Interviewer: The target is an ACT domain-containing protein from Raineyella.

Target sequence: MTEQAADPSVPRSWVALVECLDQPGALMALASVFAERGVNFTSLATGALDGRPGAISLTFVATARQCQVLRRAAGRLTVVTSLVLRPFDHPGARAAGVVRMPPGIAFRPPAEVDVMWSGDSAAGQPVLVEGTLAAVAAVAAAAREAGALTIGTVISEVR

Starting minibinder: MSEDFEEFFEKLKKRLKKAKSKEERKQIIENYIQNYKIILEANGGETEEAKKEYEEFKKLARSL

Computed backbone of the complex, before any changes:
Amino acid sequence: MTEQAADPSVPRSWVALVECLDQPGALMALASVFAERGVNFTSLATGALDGRPGAISLTFVATARQCQVLRRAAGRLTVVTSLVLRPFDHPGARAAGVVRMPPGIAFRPPAEVDVMWSGDSAAGQPVLVEGTLAAVAAVAAAAREAGALTIGTVISEVR
Amino acid sequence: MSEDFEEFFEKLKKRLKKAKSKEERKQIIENYIQNYKIILEANGGETEEAKKEYEEFKKLARSL
């Protein structure tokens, strides 16, 4: 078996942070670029992450070859002023999340997952987490398994 | 139909002119449908109007 990173034909998860001049136009253009190349968004969020207008964050599954094509195509869009695209598990991709559990049900991030967190769900508090995107996603998956009522995440940074 | 609907549908039609097989056409159509759904959801698309627009896009796209 070859290494995952060395095989451009194996699908893997990616994350992008896009800055743009015309957010509605950029959204349509990005969706078209991805759709025509056989890639669907896993998630997409719009709005200012840090008070700046024209930000789009998105995740998707693609092979490394597809990702290279998408990076070039999206980067050529005139409405896109900045594009940072990384593997989903890249340490420069950061996120925050909130987990709400059913009344009286305790939840803590798994001990092996490196996140900053707080909150006592057994006492009715939300559990708040911050870390790499991959780490926050792992906490979200564990919370879902544990029966979370709601799970909200936001991609805060992609360097 | 909204301006976003018309714009995205025109992009789909333009892309289909380059498709090289019947299977490629079907795959492209489904990819556009799915990404349009995600766009509508990002724009607050759980209203009855958004659901109707999605269903209409899906219907028209699959007729190409």
């Amino acid at each position: 078996m070859t290494e995952q990173a060395a095989d451009p034909s194996v699908p893997r998860s990616w994350v992008a942070l896009v800055e743009c001049l015309d957010q509605p136009g950029a959204l349509m253009a990005l969706a078209s670029v991805f759709a025509e190349r056989g890639v669907n968004f896993t998630s997409l969020a719009t709005g200012a992450l840090d008070g700046r207008p024209g930000a789009i964050s998105l995740t998707f599954v693609a092979t490394a070859r597809q990702c290279q094509v998408l990076r070039r195509a999206a980067g050529r869009l005139t409405v896109v002023t900045s594009l940072v695209l990384r593997p989903f598990d890249h340490p420069g991709a950061r996120a925050a999340g909130v987990v709400r559990m059913p009344p009286g049900i305790a939840f803590r991030p798994p001990a092996e997952v490196d996140v900053m967190w707080s909150g006592d769900s057994a006492a009715g508090q939300p559990v708040l987490v911050e870390g790499t995107l991959a780490a926050v996603a792992a906490v979200a998956a564990a919370a879902r398994e544990a029966g979370a009522l709601t799970i909200g995440t936001v991609i805060s940074e992609v360097r | 139909m909204s301006e976003d609907f018309e714009e995205f549908f025109e992009k789909l039609k333009k892309r289909l002119k380059k498709a090289k097989s019947k299977e490629e056409r079907k795959q492209i159509i489904e990819n556009y449908i799915q990404n349009y759904k995600i766009i509508l959801e990002a724009n607050g698309g759980e209203t009855e109007e958004a659901k109707k627009e999605y269903e209409e896009f899906k219907k028209l796209a699959r007729s190409l």

All structures and outcomes discussed here are computed predictions, and none is a measurement.

The first mutant changes the binder by R to A at position 15, I to E at 39 and N to G at 43. How does it fare?

Designer: It is far inferior by the score, with no reliable placement on the target. In the starting binder, R15 on the first helix hydrogen-bonds to the backbone of target E36, while I39 on the second lies against target L27, M28 and A31. Alanine cannot make that side-chain bond, glutamate brings charge to a greasy patch, and glycine may loosen the helix. Any could contribute.

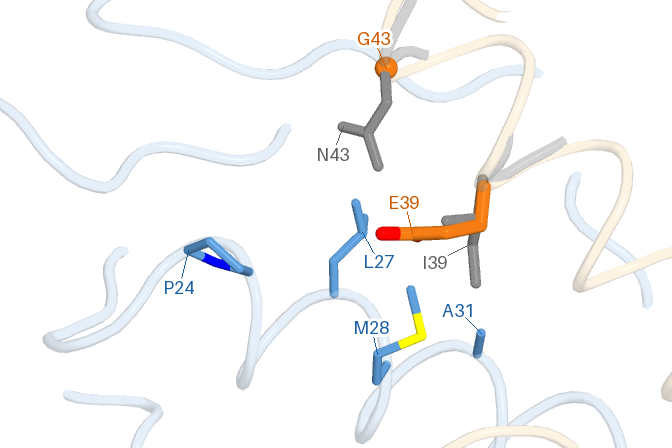
I to E at 39 and N to G at 43, overlaid on the earlier pose near target L27, M28 and A31, with old side chains gray, new ones orange and target residues blue. Each close-up shows one of several predicted models, with close polar atoms joined by dashes; the description keeps to bonds found in a majority of the models.

Interviewer: What about D to R at position 4, E to Y at 7 and Q to H at 34?

Designer: That is a large predicted gain, and it becomes the running best. Binder positions 4 and 7 still touch target M28, now without negative charges beside its nonpolar side chain. H34 keeps glutamine's contact with target N40 and adds a hydrogen bond to the backbone of F41 in the same loop. Elsewhere, binder Y36 reaches M28, N31 trades its bond to A35's backbone for one to N40, and Y32 loses its bond to S32. The three edits share the credit.

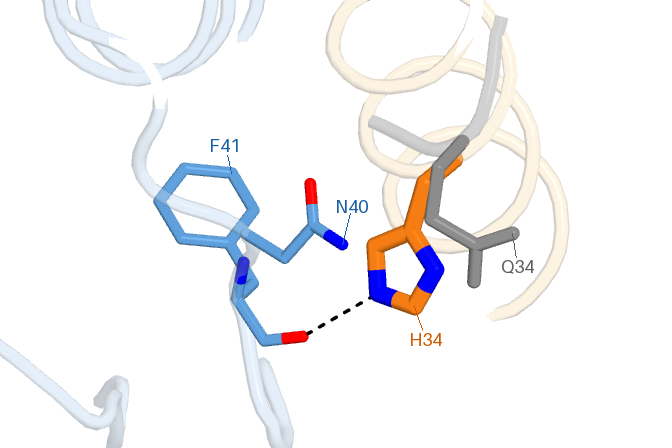
Q to H at 34, beside target N40 and F41.

Interviewer: With those carried forward, what comes of Y to I at position 32 and H to V at 34?

Designer: The calculation strongly disfavors them and cannot settle on a binding arrangement. Binder Y32 had covered target A35 and E36. The short, branched replacements probably reproduce neither its broad ring nor histidine's bond to the target loop.

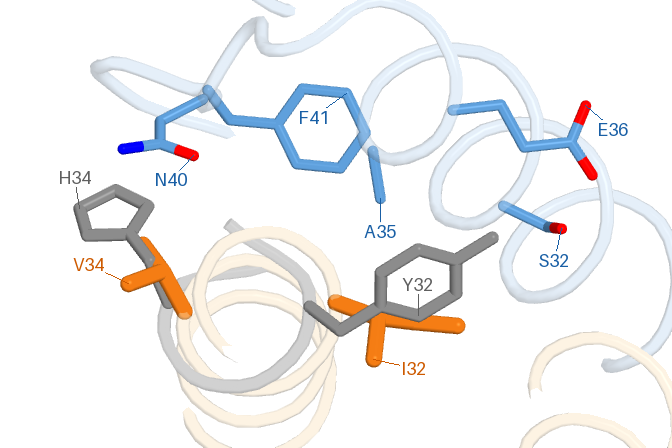
Y to I at 32 and H to V at 34, with target A35, E36, N40 and F41.

Interviewer: And F to L at position 8 with Y to W at 32?

Designer: The modelled interface deteriorates sharply. Binder L8 retains target M28, A31 and S32, and W32 adds S32 to tyrosine's contacts. However, binder N35 loses its hydrogen bond to target A31's backbone, and Y36 leaves M28. The altered shapes may seat the binder's second helix less well.

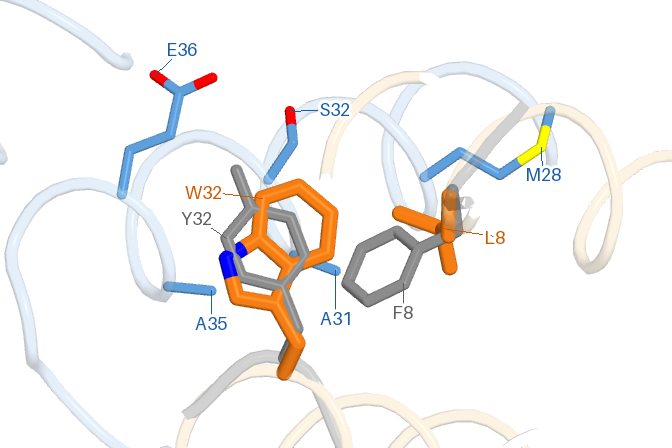
F to L at 8 and Y to W at 32, with target M28, A31, S32, A35 and E36.

Interviewer: How about K to N at position 11, H to Q at 34 and I to F at 38?

Designer: A large predicted loss. Binder N11 swaps contact with target S32 for a bond to E36, and F38 extends isoleucine's reach from target F41 and L44 to T42 and S43 on the strand. But Q34 lacks the bond to F41's backbone, and binder N31 loses its bond to N40. The weaker hold on the loop may outweigh the added contacts.

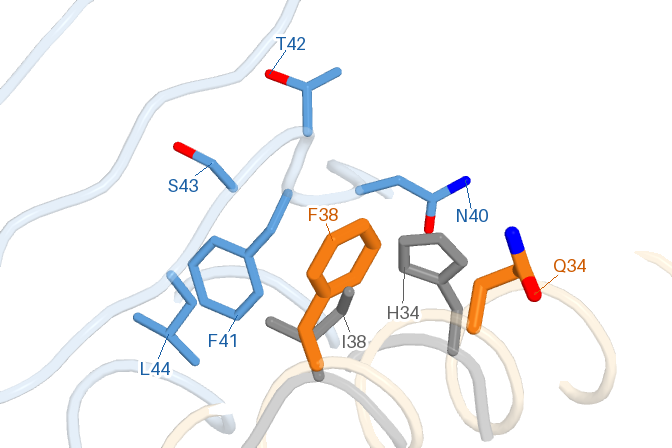
I to F at 38 and H to Q at 34, along target N40 through L44.

Interviewer: Take Y to K at position 32, H to L at 34 and A to H at 42.

Designer: That mutant is far inferior by the score, and its position on the target is uncertain. It gives up the binder's ring over target A35 and E36 and its bond to F41. Histidine may also crowd target L44, where the small binder A42 had rested.

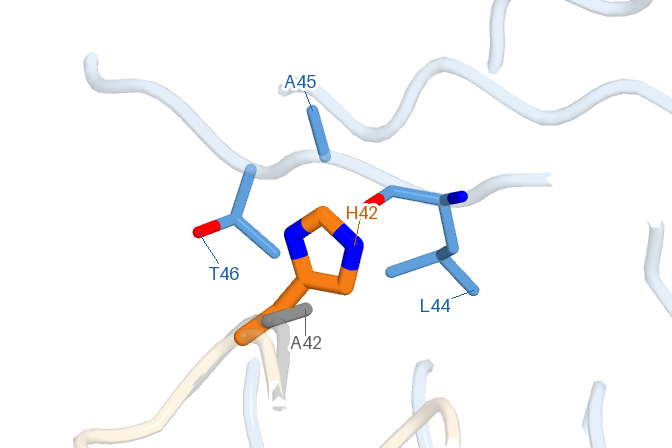
A to H at 42, overlaid on the earlier pose near target L44, A45 and T46.

Interviewer: What happens with Y to F at position 7, N to V at 31 and I to V at 38?

Designer: The calculation disfavors it. Binder F7 still touches target M28. V31 stays against target A35 and G38 but cannot bond to N40 as asparagine does, and the shorter V38 keeps F41 while missing L44. Binder N35 also loses its bond to A31. Both polar pairing and reach seem to suffer.

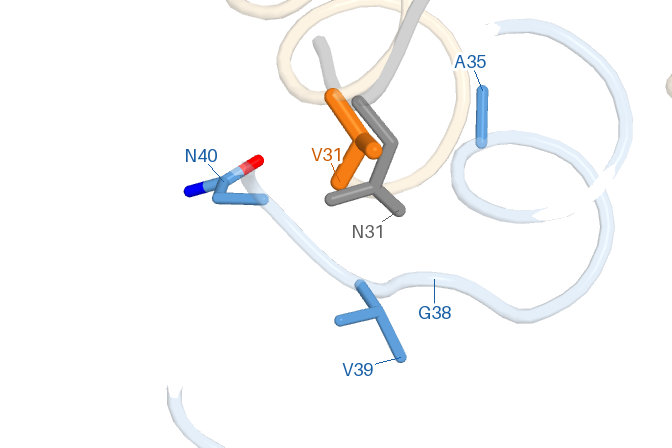
N to V at 31, beside target A35, G38 and N40.

Interviewer: Next is I to L at position 28, Y to M at 32 and Y to F at 36.

Designer: This gives a large predicted loss and no dependable model of the complex. Binder I28 had only grazed the target, whereas Y32 lay on target A35 and E36, and Y36 on M28. Losing the ring at 32 is a plausible cause, though it is not isolated.

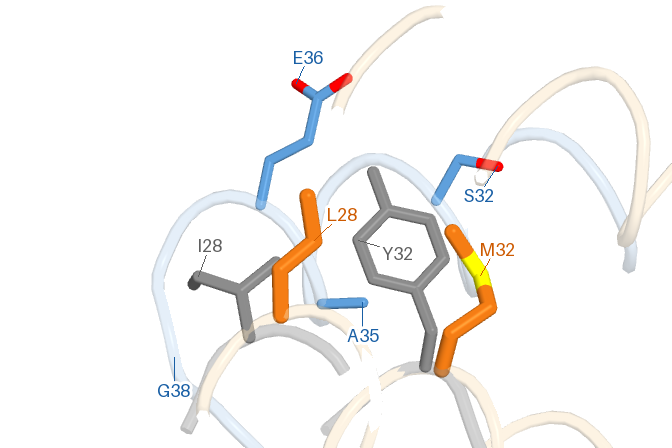
Y to M at 32 and I to L at 28, near target S32, A35, E36 and G38.

Interviewer: And F to S at position 8, I to N at 38 and I to V at 39?

Designer: The modelled interface deteriorates badly. Binder S8 only brushes the target helix that phenylalanine had covered. N38 puts a polar amide against nonpolar target F41 and L44. V39 keeps target L27 and picks up M28, but loses A31, F41 and L44. Binder A42 gains a backbone bond to T46, which apparently cannot replace so much hydrophobic cover.

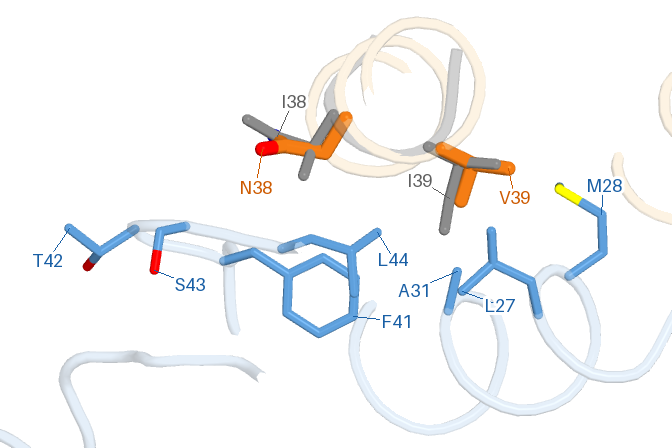
I to V at 39 and I to N at 38, with target L27, M28, A31, F41 and L44.

Interviewer: What of R to H at position 15, N to H at 31 and Y to T at 32?

Designer: It is heavily disfavored by the calculation. Binder H15 bonds to target S32 and E36, where arginine had held E36's backbone, and H31 keeps the N40 bond while adding one to G38's backbone. Yet T32 scarcely reaches A35, and binder F8 and Y36 lose contacts too. Exposed hydrogen bonds compete with water, so they may be poor compensation for a well-seated ring.

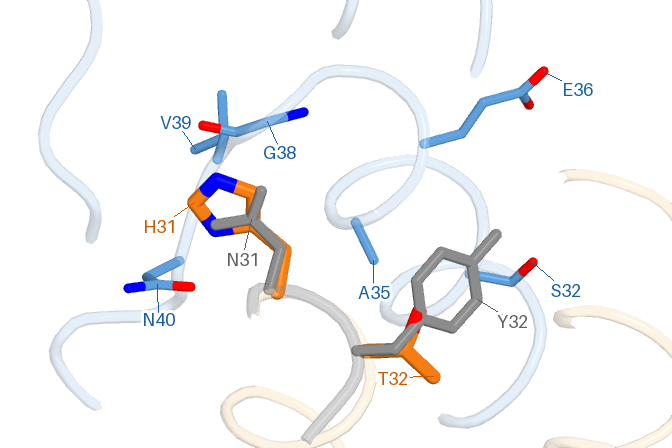
N to H at 31 and Y to T at 32, near target A35, E36, G38 and N40.

Interviewer: Consider R to Y at position 4, F to Q at 8 and I to L at 39.

Designer: That is inferior by the score. Binder Y4 adds target P24 to its M28 contact, but Q8 replaces broad nonpolar contact with a bond to M28's backbone. L39 retains only target L27, despite being isoleucine's size, which suggests that branching matters here. Binder N35 also loses its A31 bond.

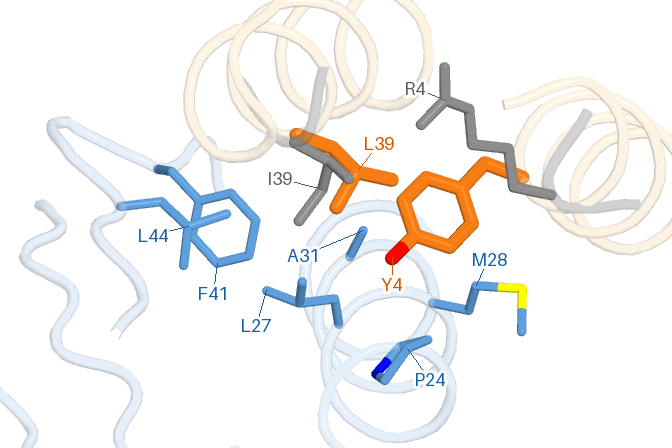
I to L at 39 and R to Y at 4, with target P24, L27, M28, A31, F41 and L44.

Interviewer: How does Y to M at position 7 with H to I at 34 do?

Designer: The predicted loss is large. Binder M7 keeps target M28 and adds G25. I34 still touches target N40, but its side chain cannot bond to F41's backbone. Binder N31 and N35 lose their bonds to N40 and A31 as well, so histidine may help position its neighbours.

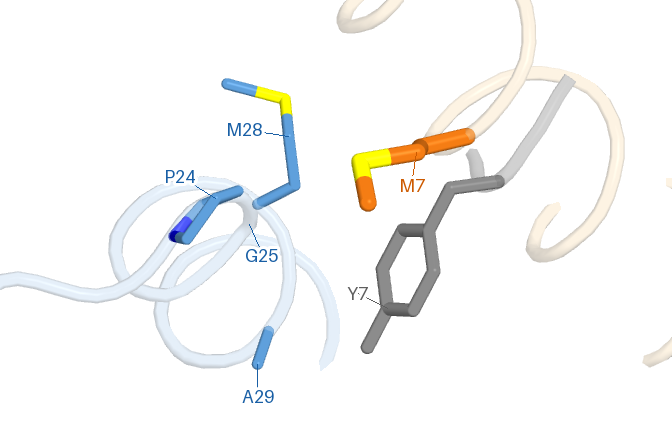
Y to M at 7, near target G25, M28 and A29.

Interviewer: And I to F at position 39 with A to Y at 42?

Designer: The modelled interface deteriorates greatly. Binder F39 touches target L27 and M28 but loses A31, F41 and L44, while Y42 extends from L44 to A45. Binder R4 and Y36 both leave M28. The rings may be too bulky to let the second helix settle between the target's helix and strand.

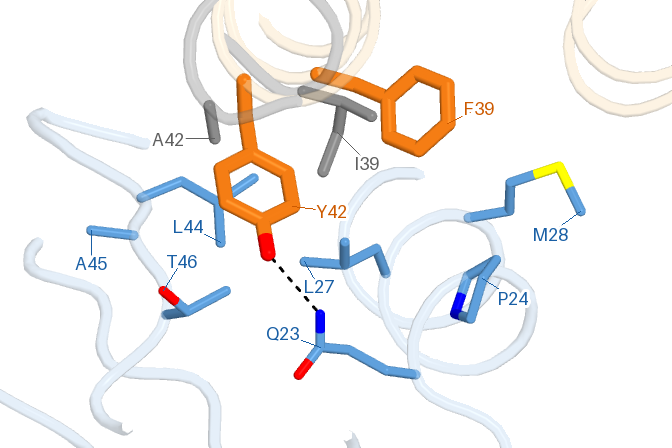
I to F at 39 and A to Y at 42, with target L27, M28, L44 and A45.

Interviewer: What about Y to S at position 32 and I to R at 38?

Designer: The mutant is far inferior by the score, with no trustworthy bound structure. Serine is probably too small to cover target A35 and E36, and arginine brings a charge where isoleucine met target F41 and L44. Either could be responsible.

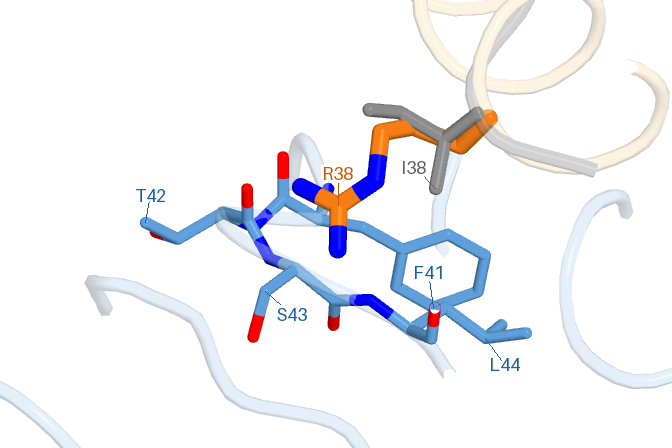
I to R at 38, overlaid on the earlier pose beside target F41 through L44.

Interviewer: Then Y to F at position 32, H to Q at 34 and N to L at 43?

Designer: Strongly disfavored by the calculation. Binder F32 preserves the contacts with target A35 and E36, and L43 reaches target L27, where asparagine had no steady partner. But Q34 lacks the F41 bond, and binder N31 loses its N40 bond. That pattern points toward the loop, without excluding a role for tyrosine's hydroxyl.

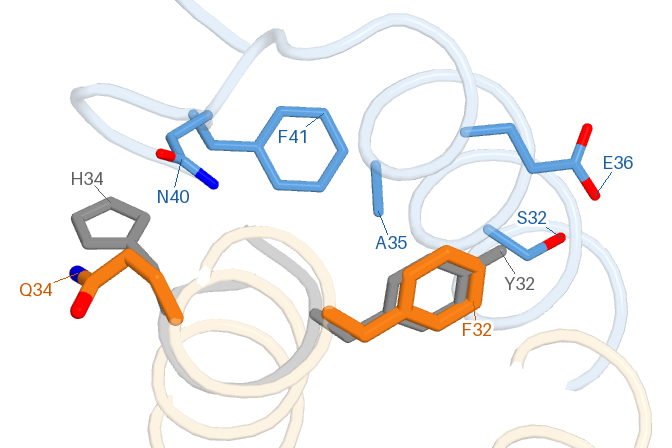
Y to F at 32 and H to Q at 34, with target A35, E36, N40 and F41.

Interviewer: How do K to L at position 11, Y to M at 32 and A to V at 42 fare?

Designer: They bring a large predicted loss. Binder L11 moves from target S32 to A35 and E36, M32 keeps only A35, and V42 adds L27 and T46 to its L44 contact. Binder Y7 gains a bond to S32, while R15 and N35 lose theirs to the backbones of E36 and A31. The binder seems to shift into a poorer fit.

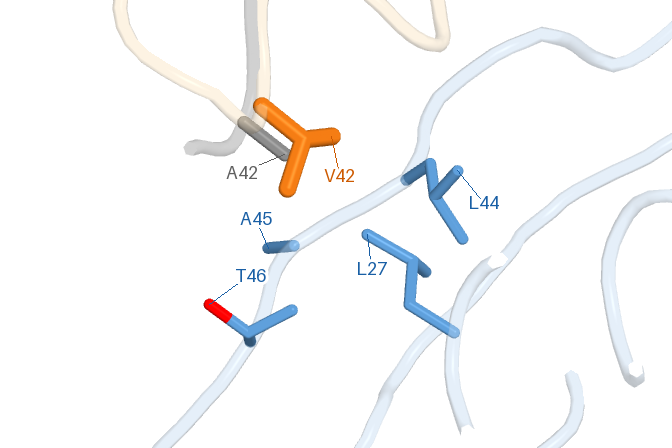
A to V at 42, among target L27, L44 and T46.

Interviewer: And Y to Q at position 7 with I to K at 28?

Designer: This is inferior by the score. Binder Q7 loses the ring's contact with target M28 and finds no steady replacement. K28 bonds to target E36's backbone, which isoleucine had only skimmed, but binder R15 loses its own bond there and Y32 leaves E36. Lysine may simply displace an existing partner.

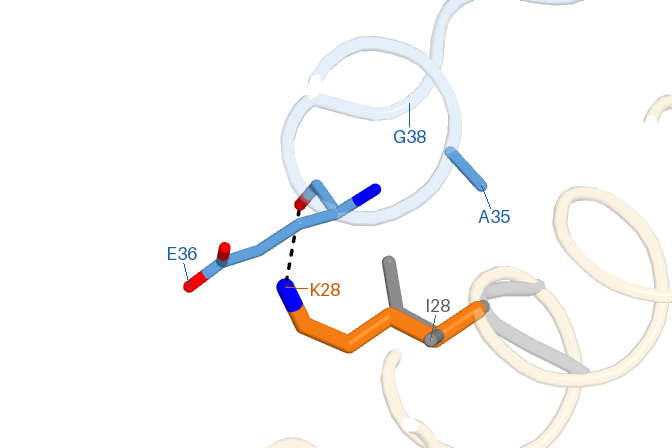
I to K at 28, near target A35, E36 and G38.

Interviewer: What comes of F to M at position 8 and I to M at 38?

Designer: The modelled interface improves, and this becomes the running best. Binder M8 keeps phenylalanine's contacts with target M28, A31 and S32, while M38 retains F41 and L44 and adds S43. Binder Y32 regains its bond to S32, though Y36 leaves M28. Flexible, nonpolar methionine may mould to these surfaces without disturbing the loop bonds. Neither edit is tested alone.

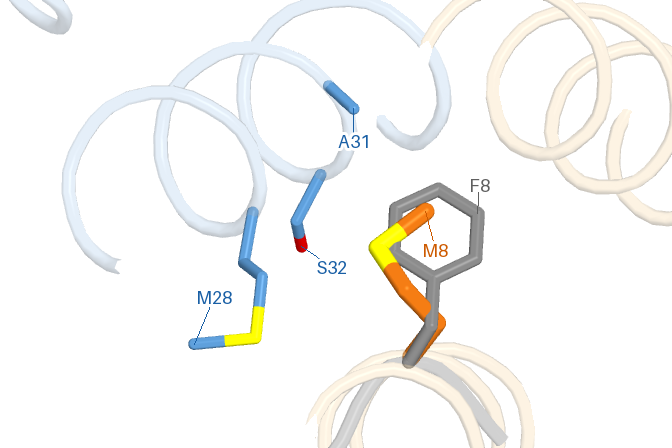
F to M at 8, against target M28, A31 and S32.

Interviewer: With both methionines kept, what about N to Y at position 31, Y to F at 32 and H to Q at 34?

Designer: That is a large predicted loss. Binder Y31 still covers target A35 and G38, but now bonds to N40 through its backbone. F32 keeps its contacts yet lacks the hydroxyl that bonded to S32, and Q34 drops the F41 bond. Binder N35 gains a bond to N40, apparently not enough to compensate.

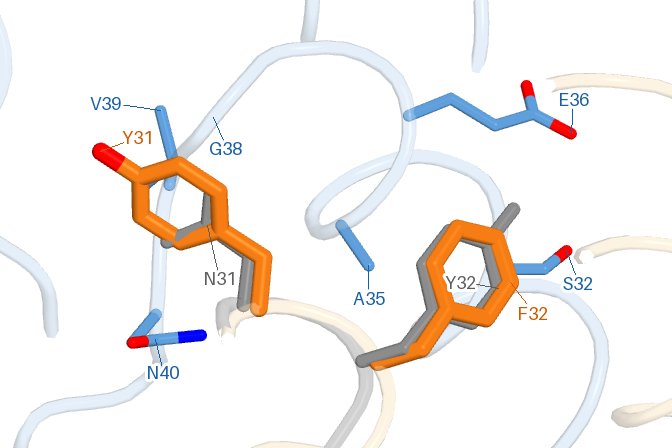
N to Y at 31 and Y to F at 32, near target S32, A35, E36, G38 and N40.

Interviewer: Which design is best overall?

Designer: The one carrying R4, Y7, M8, H34 and M38. It is far superior to the start by the score, and its interface is predicted with confidence.

Final sequence: MSERFEYMFEKLKKRLKKAKSKEERKQIIENYIHNYKMILEANGGETEEAKKEYEEFKKLARSL

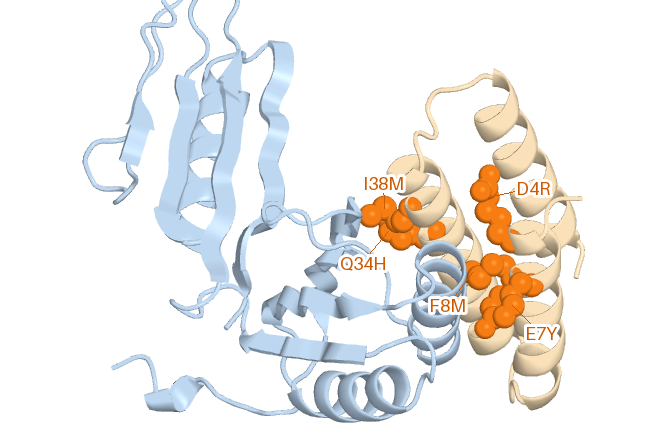
The final complex, with the target pale blue, the binder pale orange and the side chains that differ from the start as orange spheres.

Interviewer: What does this target want from a binder?

Designer: The predictions favor nonpolar cover around precise hydrogen bonds. On the binder's first helix, R4, Y7 and a flexible hydrophobe at 8 gather around target M28, K11 rests on S32, and R15 holds E36's backbone.

On the second, they favor tyrosine at 32, lying over target A35 and E36 and bonding to S32, and histidine at 34, bonding to F41's backbone. Every mutant replacing either is a large predicted loss, though always alongside other edits. Binder N31 bonds to target N40, and N35, which is never edited, to the backbones of A31, V39 and F41. Further along, methionine at 38, isoleucine at 39 and a small alanine at 42 suit the greasy surface of target L27, A31, F41 and L44.

The calculation disfavors mutants with polar or charged side chains at binder positions 8, 38 or 39, bulky rings at 39 or 42, or extra contacts gained at the expense of the bonds to the target's loop.